Designing a minibinder against a ComF family protein

A loop tryptophan is the most distinctive residue of this site on a ComF family protein from an Acidimicrobiia bacterium. Near it lie a short helix and several arginines. All structures and binding effects described here come from computation rather than measurement.

Target sequence: MVGGALVVRGAFAHIGMAKRLVHDLKYRGLVGRVTALAPTMATNLPADAAVLVPVPRSVVRRLQLGIDPGLELALAVSGLTGLPVGRDLAPPLWRARHAGKGRDRRAPVRFTARRPSRSGTVIVDDVVTTGATLVAAHRALGPGVIGAITATSAGV

Starting binder, 82 residues: SEEAEAALVKFFARRYDRYRGKTVEELAEDLDMPIENEEQRALMEIVLKGRAEGRMSPEEIAEAFRNRFPENADDILEELAE

Folding the sequences together gives this model.
Amino acid sequence: MVGGALVVRGAFAHIGMAKRLVHDLKYRGLVGRVTALAPTMATNLPADAAVLVPVPRSVVRRLQLGIDPGLELALAVSGLTGLPVGRDLAPPLWRARHAGKGRDRRAPVRFTARRPSRSGTVIVDDVVTTGATLVAAHRALGPGVIGAITATSAGV
Amino acid sequence: SEEAEAALVKFFARRYDRYRGKTVEELAEDLDMPIENEEQRALMEIVLKGRAEGRMSPEEIAEAFRNRFPENADDILEELAE
Repeated sequence: MVGGALVVRGAFAHIGMAKRLVHDLKYRGLVGRVTALAPTMATNLPADAAVLVPVPRSVVRRLQLGIDPGLELALAVSGLTGLPVGRDLAPPLWRARHAGKGRDRRAPVRFTARRPSRSGTVIVDDVVTTGATLVAAHRALGPGVIGAITATSAGV
Repeated sequence: SEEAEAALVKFFARRYDRYRGKTVEELAEDLDMPIENEEQRALMEIVLKGRAEGRMSPEEIAEAFRNRFPENADDILEELAE
């Protein structure tokens, strides 16, 4: 449960093998790791899920890594469920850092939606910690969002 | 910041085939990352110029980011070091 109205379901606690699989996906670009994560993520979908919307990595991160973990997880879940993937969130150019701004003045994560949220939108990401990223994605997409799924949850 | 520049060199050395001989449009297609605005195009151009056969040193790549994105270059370089 993150961000008041947003229901978030992590498939695994962010420890052990699940943490290693997510790390391999996030930092080494090992796309095949989604096959171990996606089945459990799919079981967490709400019954009225209609479209999967991945949280995008920044342009800088995509240039660095060559893949987008949220997109790859969404595609893997789509393959198991038949749900379409909508790339409804535009990637930010870079991630704002806290340096030089103090903790109270860190730039919040902000997304731009490419289109209004469709009814039954489920947000997909690799890890949830505070939920701030998912709240920002929900705010940008709007009221069609019915929940979020992640591969792992840290702080459960 | 020197650690970030070194990480950028190391990462692009492993991935240079992705960038070699590419236009910005071809890179966008390969990454399935449509070009949304001029700032995105500029970021991608710096990466392509810096990594096409090692045409720029780490210092030159960092300077290109500082010249084009003077208020945000530190954020860009720090993210690349992650």

The target's helix runs from Val59 to Leu65, and its tryptophan, Trp94, shares a loop with Leu93, Arg95 and Arg97. Each trial edits the incumbent, the best binder so far, and is compared with it.

Trial 1. Is D32W + F69N expected to enhance or reduce affinity? Result: Expected to reduce it greatly. In the starting binder's loops, Asp32 forms a salt bridge with target Arg87, and Phe69 rests against target Trp94. The variant cannot be placed reliably, so its contacts are unknown. Losing either the charge pair or the aromatic contact could be responsible. The starting design remains the incumbent.

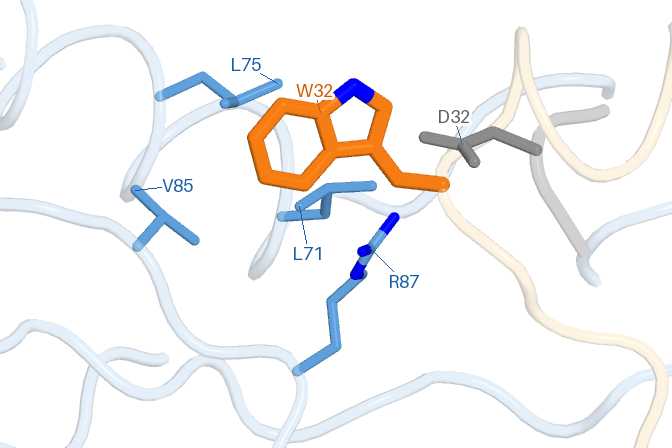
D32W near target Leu71, Leu75, Val85 and Arg87, with the old side chain gray, the new one orange and target residues blue. The close-ups each come from a single predicted structure, whose polar contacts are dashed; the text follows the consensus of the predictions, so the two can differ.

Trial 2. How would R51L change the binder's engagement with the target? Result: It is predicted to strengthen engagement. Neither arginine nor leucine at this helix 3 position keeps a lasting contact with the target, so the effect is probably indirect. Elsewhere, binder Tyr16 gains contact with target Leu63 and Gln64, and binder Arg18 hydrogen-bonds to the Leu63 backbone, although binder Phe11 and Glu39 lose contacts. R51L is carried forward.

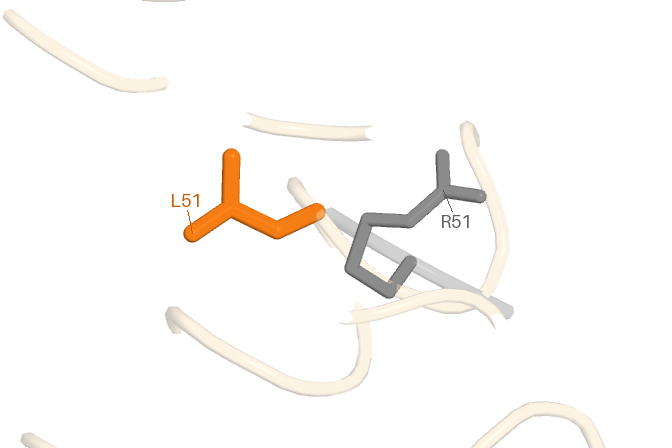
R51L, with no target residue near enough to draw.

Trial 3. Is L31V + N72D a help, a hindrance, or neither for binding? Result: A predicted hindrance. Binder Leu31, in helix 2, touches target Leu63 and Gly66 and hydrogen-bonds through its backbone to target Arg62. The shorter valine touches Arg62 and Leu63 but loses that bond and Gly66. Binder loop residue 72 meets target Trp94 either way, which points toward position 31 without isolating it. The incumbent stays.

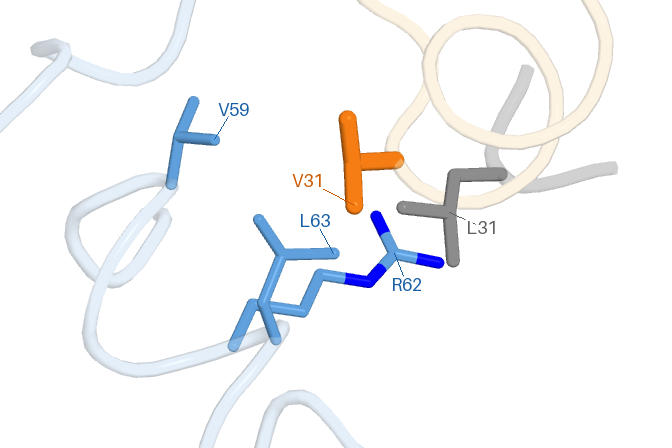
L31V beside target Val59, Arg62 and Leu63, with the old binder overlaid on the new pose.

Trial 4. Does the F12Y + L43I variant represent an improvement in binding? Result: Yes, a predicted improvement. In helix 3, the incumbent's Leu43 touches target Val60, whereas Ile43 also reaches target Leu93 and Trp94. Isoleucine branches closer to the backbone and may fit this hydrophobic patch better. Binder residue 12, in helix 1, has no persistent target contact in either form, but this trial cannot divide the credit. Both edits join the incumbent.

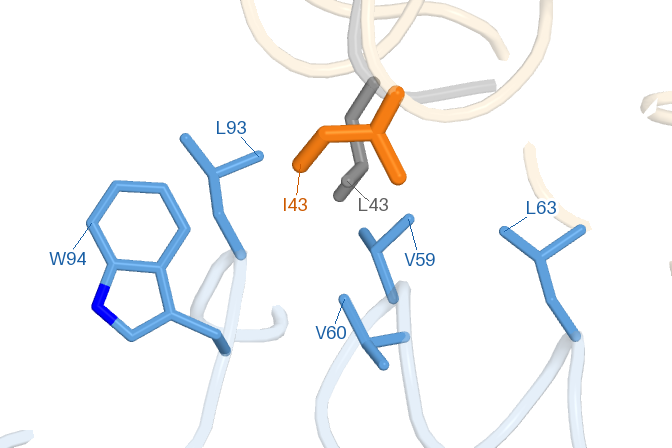
L43I among target Val59, Val60, Leu63, Leu93 and Trp94.

Trial 5. Is E79M + L80W expected to enhance or reduce affinity? Result: Expected to reduce it sharply. In binder helix 5, Glu79 hydrogen-bonds to target Ser58 and the Arg95 backbone, while Leu80 lies against target Val60. Met79 gives up those bonds and touches target Arg61 and Trp94, and Trp80 loses Val60. New hydrogen bonds from the binder backbone to target Arg61 and Gln64 apparently do not compensate. Neither edit is kept.

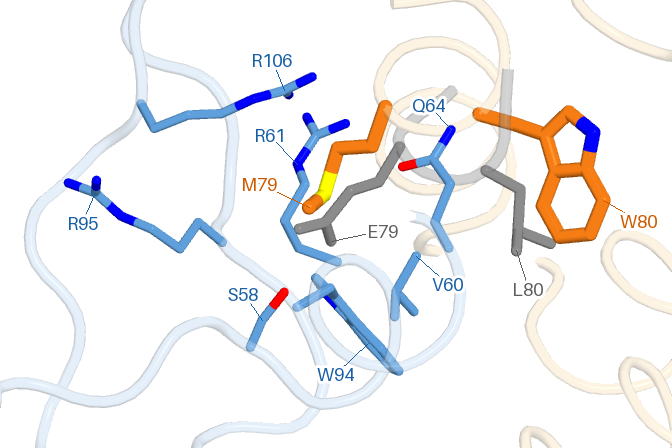
E79M + L80W near target Ser58, Val60, Arg61, Gln64, Trp94 and Arg95.

Trial 6. How would M44W change engagement with the target? Result: It greatly weakens predicted engagement. Binder Met44, in helix 3, sits against target Leu63. Tryptophan keeps that contact and adds target Val59, but binder Met33 loses its own contact with Leu63. The rigid, bulky ring may crowd a space that flexible methionine fits, so touching more of the target need not help. The incumbent stands.

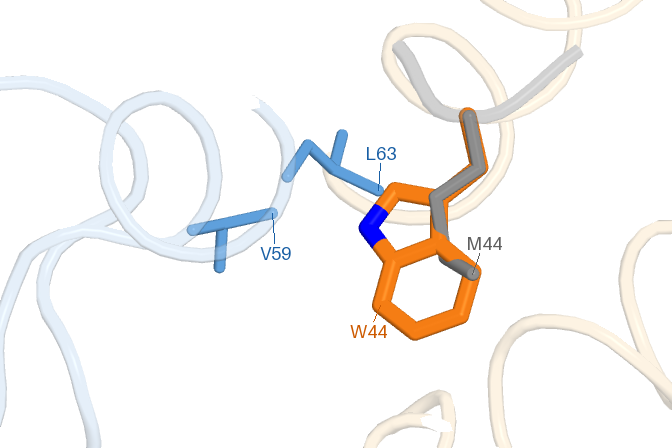
M44W beside target Val59 and Leu63.

Trial 7. What is your verdict on Y19D + F69L: a help, a hindrance, or neither? Result: A large predicted hindrance. Binder Tyr19, in helix 1, leans on target Leu63 and hydrogen-bonds to its backbone, while binder Phe69 meets target Trp94. No dependable arrangement emerges for the variant. Putting a charge beside a leucine is plausibly costly, as is removing a ring from beside a tryptophan. Both edits are dropped.

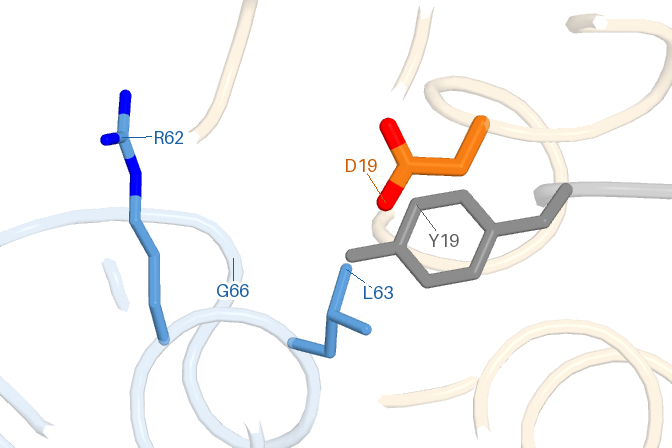
Y19D near target Arg62, Leu63 and Gly66.

Trial 8. Does Y19F + L31E improve binding to the target? Result: No, a large predicted regression. Binder Phe19 still touches target Leu63 but lacks the hydroxyl that bonds to its backbone. Binder Glu31 keeps the backbone bond to target Arg62 and adds a salt bridge there, yet loses leucine's nonpolar contacts with Arg62, Leu63 and Gly66. The new charge pair seems a poor trade for these combined losses. The incumbent stays.

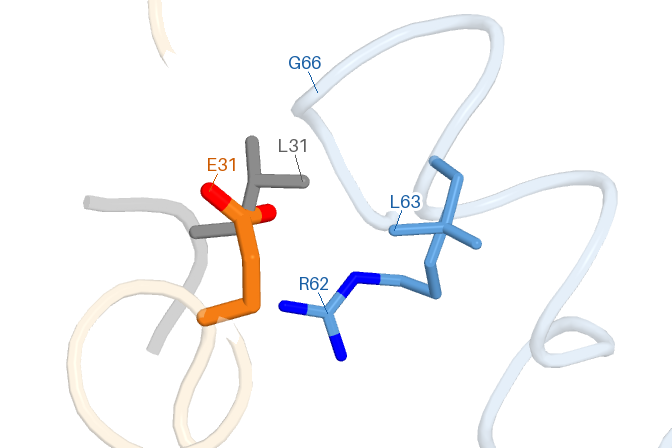
L31E beside target Arg62, Leu63 and Gly66.

Trial 9. Is Y16H + D75F expected to be affinity-enhancing or affinity-reducing? Result: Expected to be strongly reducing. Binder Tyr16, in helix 1, lies against target Leu63 and Gln64, contacts the smaller histidine does not maintain. In helix 5, binder residue 75 touches target Arg97 either way, though phenylalanine offers no complementary charge. The binder also sits differently on the target, making blame hard to assign. Neither edit is kept.

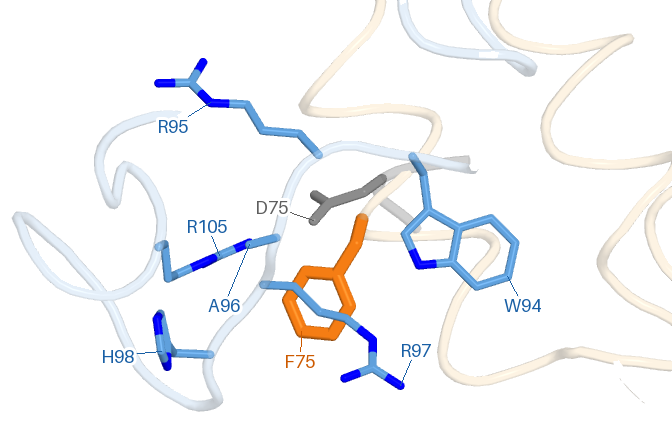
D75F near target Trp94, Arg95, Ala96, Arg97 and His98.

Trial 10. How would I76T + E79D alter engagement? Result: It is predicted to weaken engagement severely. Both edits lie in binder helix 5, where Ile76 contacts target Trp94 and Glu79 bonds to target Ser58 and Arg95. The variant's placement is too uncertain to read contacts from. Threonine offers less hydrophobic surface, and aspartate has less reach than glutamate, so either could contribute. The incumbent is unchanged.

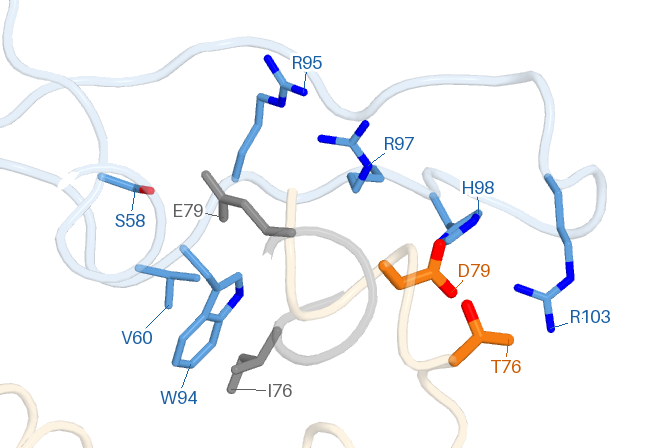
I76T + E79D overlaid on the earlier design's pose, near target Ser58, Val60, Trp94 and Arg95.

Trial 11. Would you call E71D a help, a hindrance, or neither? Result: Neither, really, as predicted binding is about the same. This binder loop position makes no sustained target contact before or after. Shortening the side chain while keeping its charge probably changes little that the target encounters. The incumbent keeps Glu71.

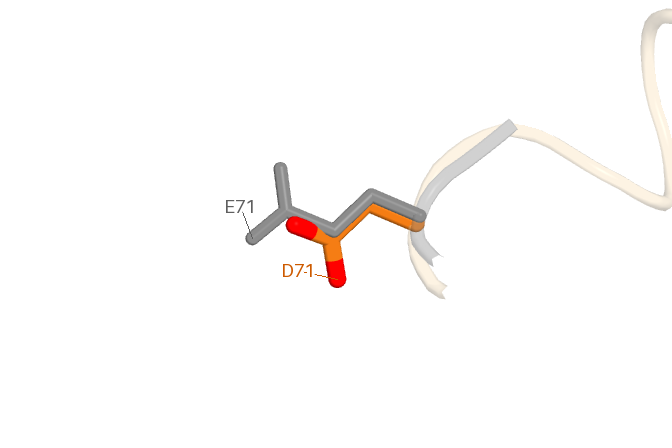
E71D, with no target residue close enough to show.

Trial 12. Does the E79L variant represent an improvement in binding? Result: No, a large computed regression. Binder Leu79 touches target Val60 and Trp94, but its side chain cannot make glutamate's hydrogen bonds to target Ser58 and the Arg95 backbone. It also removes a negative charge from an arginine-rich region. This lone edit suggests that hydrophobic contact cannot replace those polar interactions. Glu79 stays.

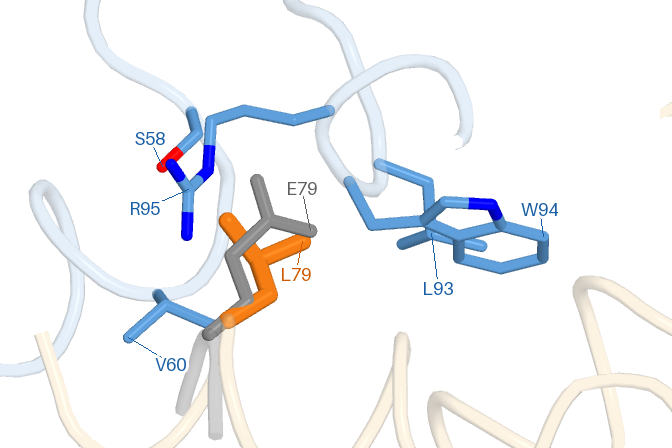
E79L near target Ser58, Val60, Trp94 and Arg95, with the old binder overlaid on the new pose.

Trial 13. Is I43L expected to enhance or reduce affinity? Result: Expected to reduce it. The restored binder Leu43 touches target Val60 and Trp94 but loses target Leu93, as does binder Glu39. Because binder Tyr12 remains, this reversal isolates a benefit from isoleucine. A better fit against Leu93 is only a tentative explanation, since leucine also reaches it in the starting design. Ile43 stays.

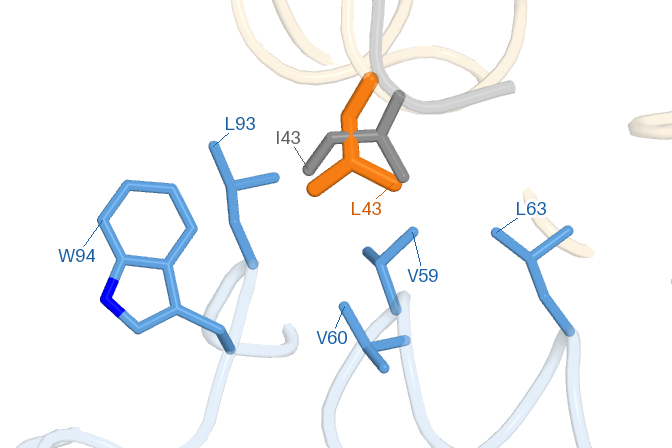
I43L among target Val59, Val60, Leu63, Leu93 and Trp94.

Trial 14. How would Y16R + Y19M change the binder's engagement? Result: It weakens modelled engagement. Binder Arg16 loses tyrosine's contacts with target Leu63 and Gln64, while binder Met19 only grazes Leu63 and lacks the hydrogen bond to its backbone. Binder Phe11 gains contact with Leu63 and Gln64, perhaps cushioning the loss of the tyrosine rings. The incumbent stands.

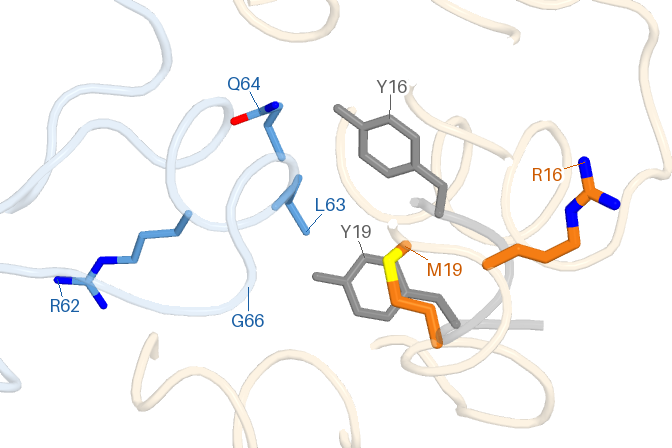
Y16R + Y19M near target Arg62, Leu63, Gln64 and Gly66.

Trial 15. Is E79D + E82F a help, a hindrance, or neither for binding? Result: A major predicted hindrance. Glu82, at the binder's tail, forms salt bridges with target Arg61, Arg95 and Arg97. The variant settles into another orientation, with Phe82 against target Ser58, Pro92, Val109 and Phe111, and Asp79 paired with target Arg95 and Arg103. These contacts apparently fail to replace the glutamates' original network. Both edits are dropped.

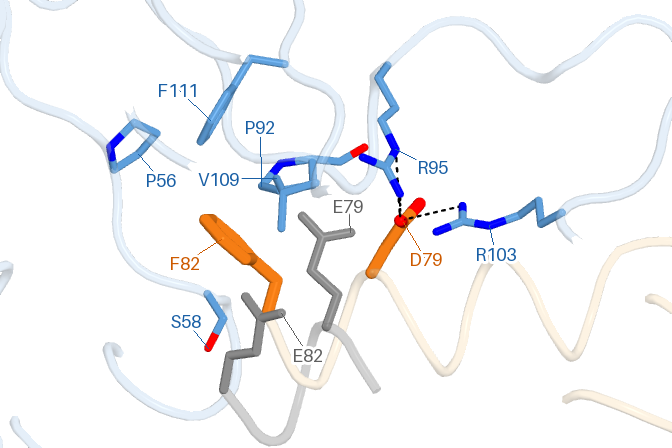
E79D + E82F near target Ser58, Pro92, Arg95, Arg103, Val109 and Phe111, with the old binder overlaid on the new pose.

Trial 16. Does L80S improve binding to the target? Result: No, a large predicted regression. Binder Leu80 nestles against target Val60, and the serine variant yields no trustworthy model of the complex. A small polar side chain probably leaves Val60 poorly covered, though it might also unsettle helix 5. Leu80 stays.

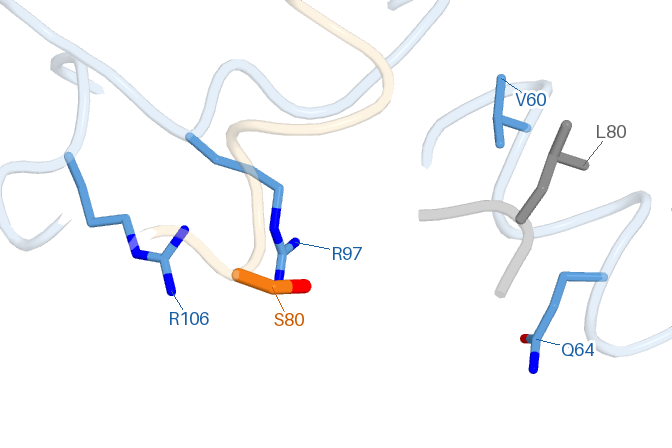
L80S overlaid on the earlier design's pose, near target Val60, Gln64, Arg97 and Arg106.

The best design overall carries F12Y + L43I + R51L. It is predicted to bind better than the start, and its interface is modelled with confidence.

Final sequence: SEEAEAALVKFYARRYDRYRGKTVEELAEDLDMPIENEEQRAIMEIVLKGLAEGRMSPEEIAEAFRNRFPENADDILEELAE

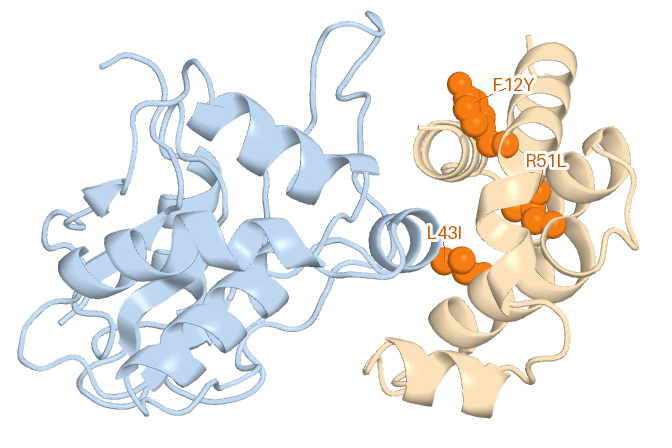
The final complex, with the target pale blue, the binder pale orange and the side chains changed by F12Y + L43I + R51L as orange spheres.

The predictions favor a binder that covers target Val59, Val60, Leu63, Leu93 and Trp94 with well-fitted hydrophobic side chains. Single edits support isoleucine over leucine at binder position 43, methionine over tryptophan at 44, and leucine over serine at 80. They also favor glutamate at 79, where it bonds to target Ser58 and Arg95, and leucine over arginine at 51, outside the contact surface.

Paired edits give less certain support for binder Tyr16, Tyr19 and Leu31 around target Leu63, for binder Phe69 and Ile76 against target Trp94, and for acidic side chains at binder positions 32, 75 and 82 facing the target's arginines. The predictions argue against adding bulk at snug positions, putting polar or charged groups on the hydrophobic patch, and trading established hydrogen bonds or salt bridges for nonpolar contact.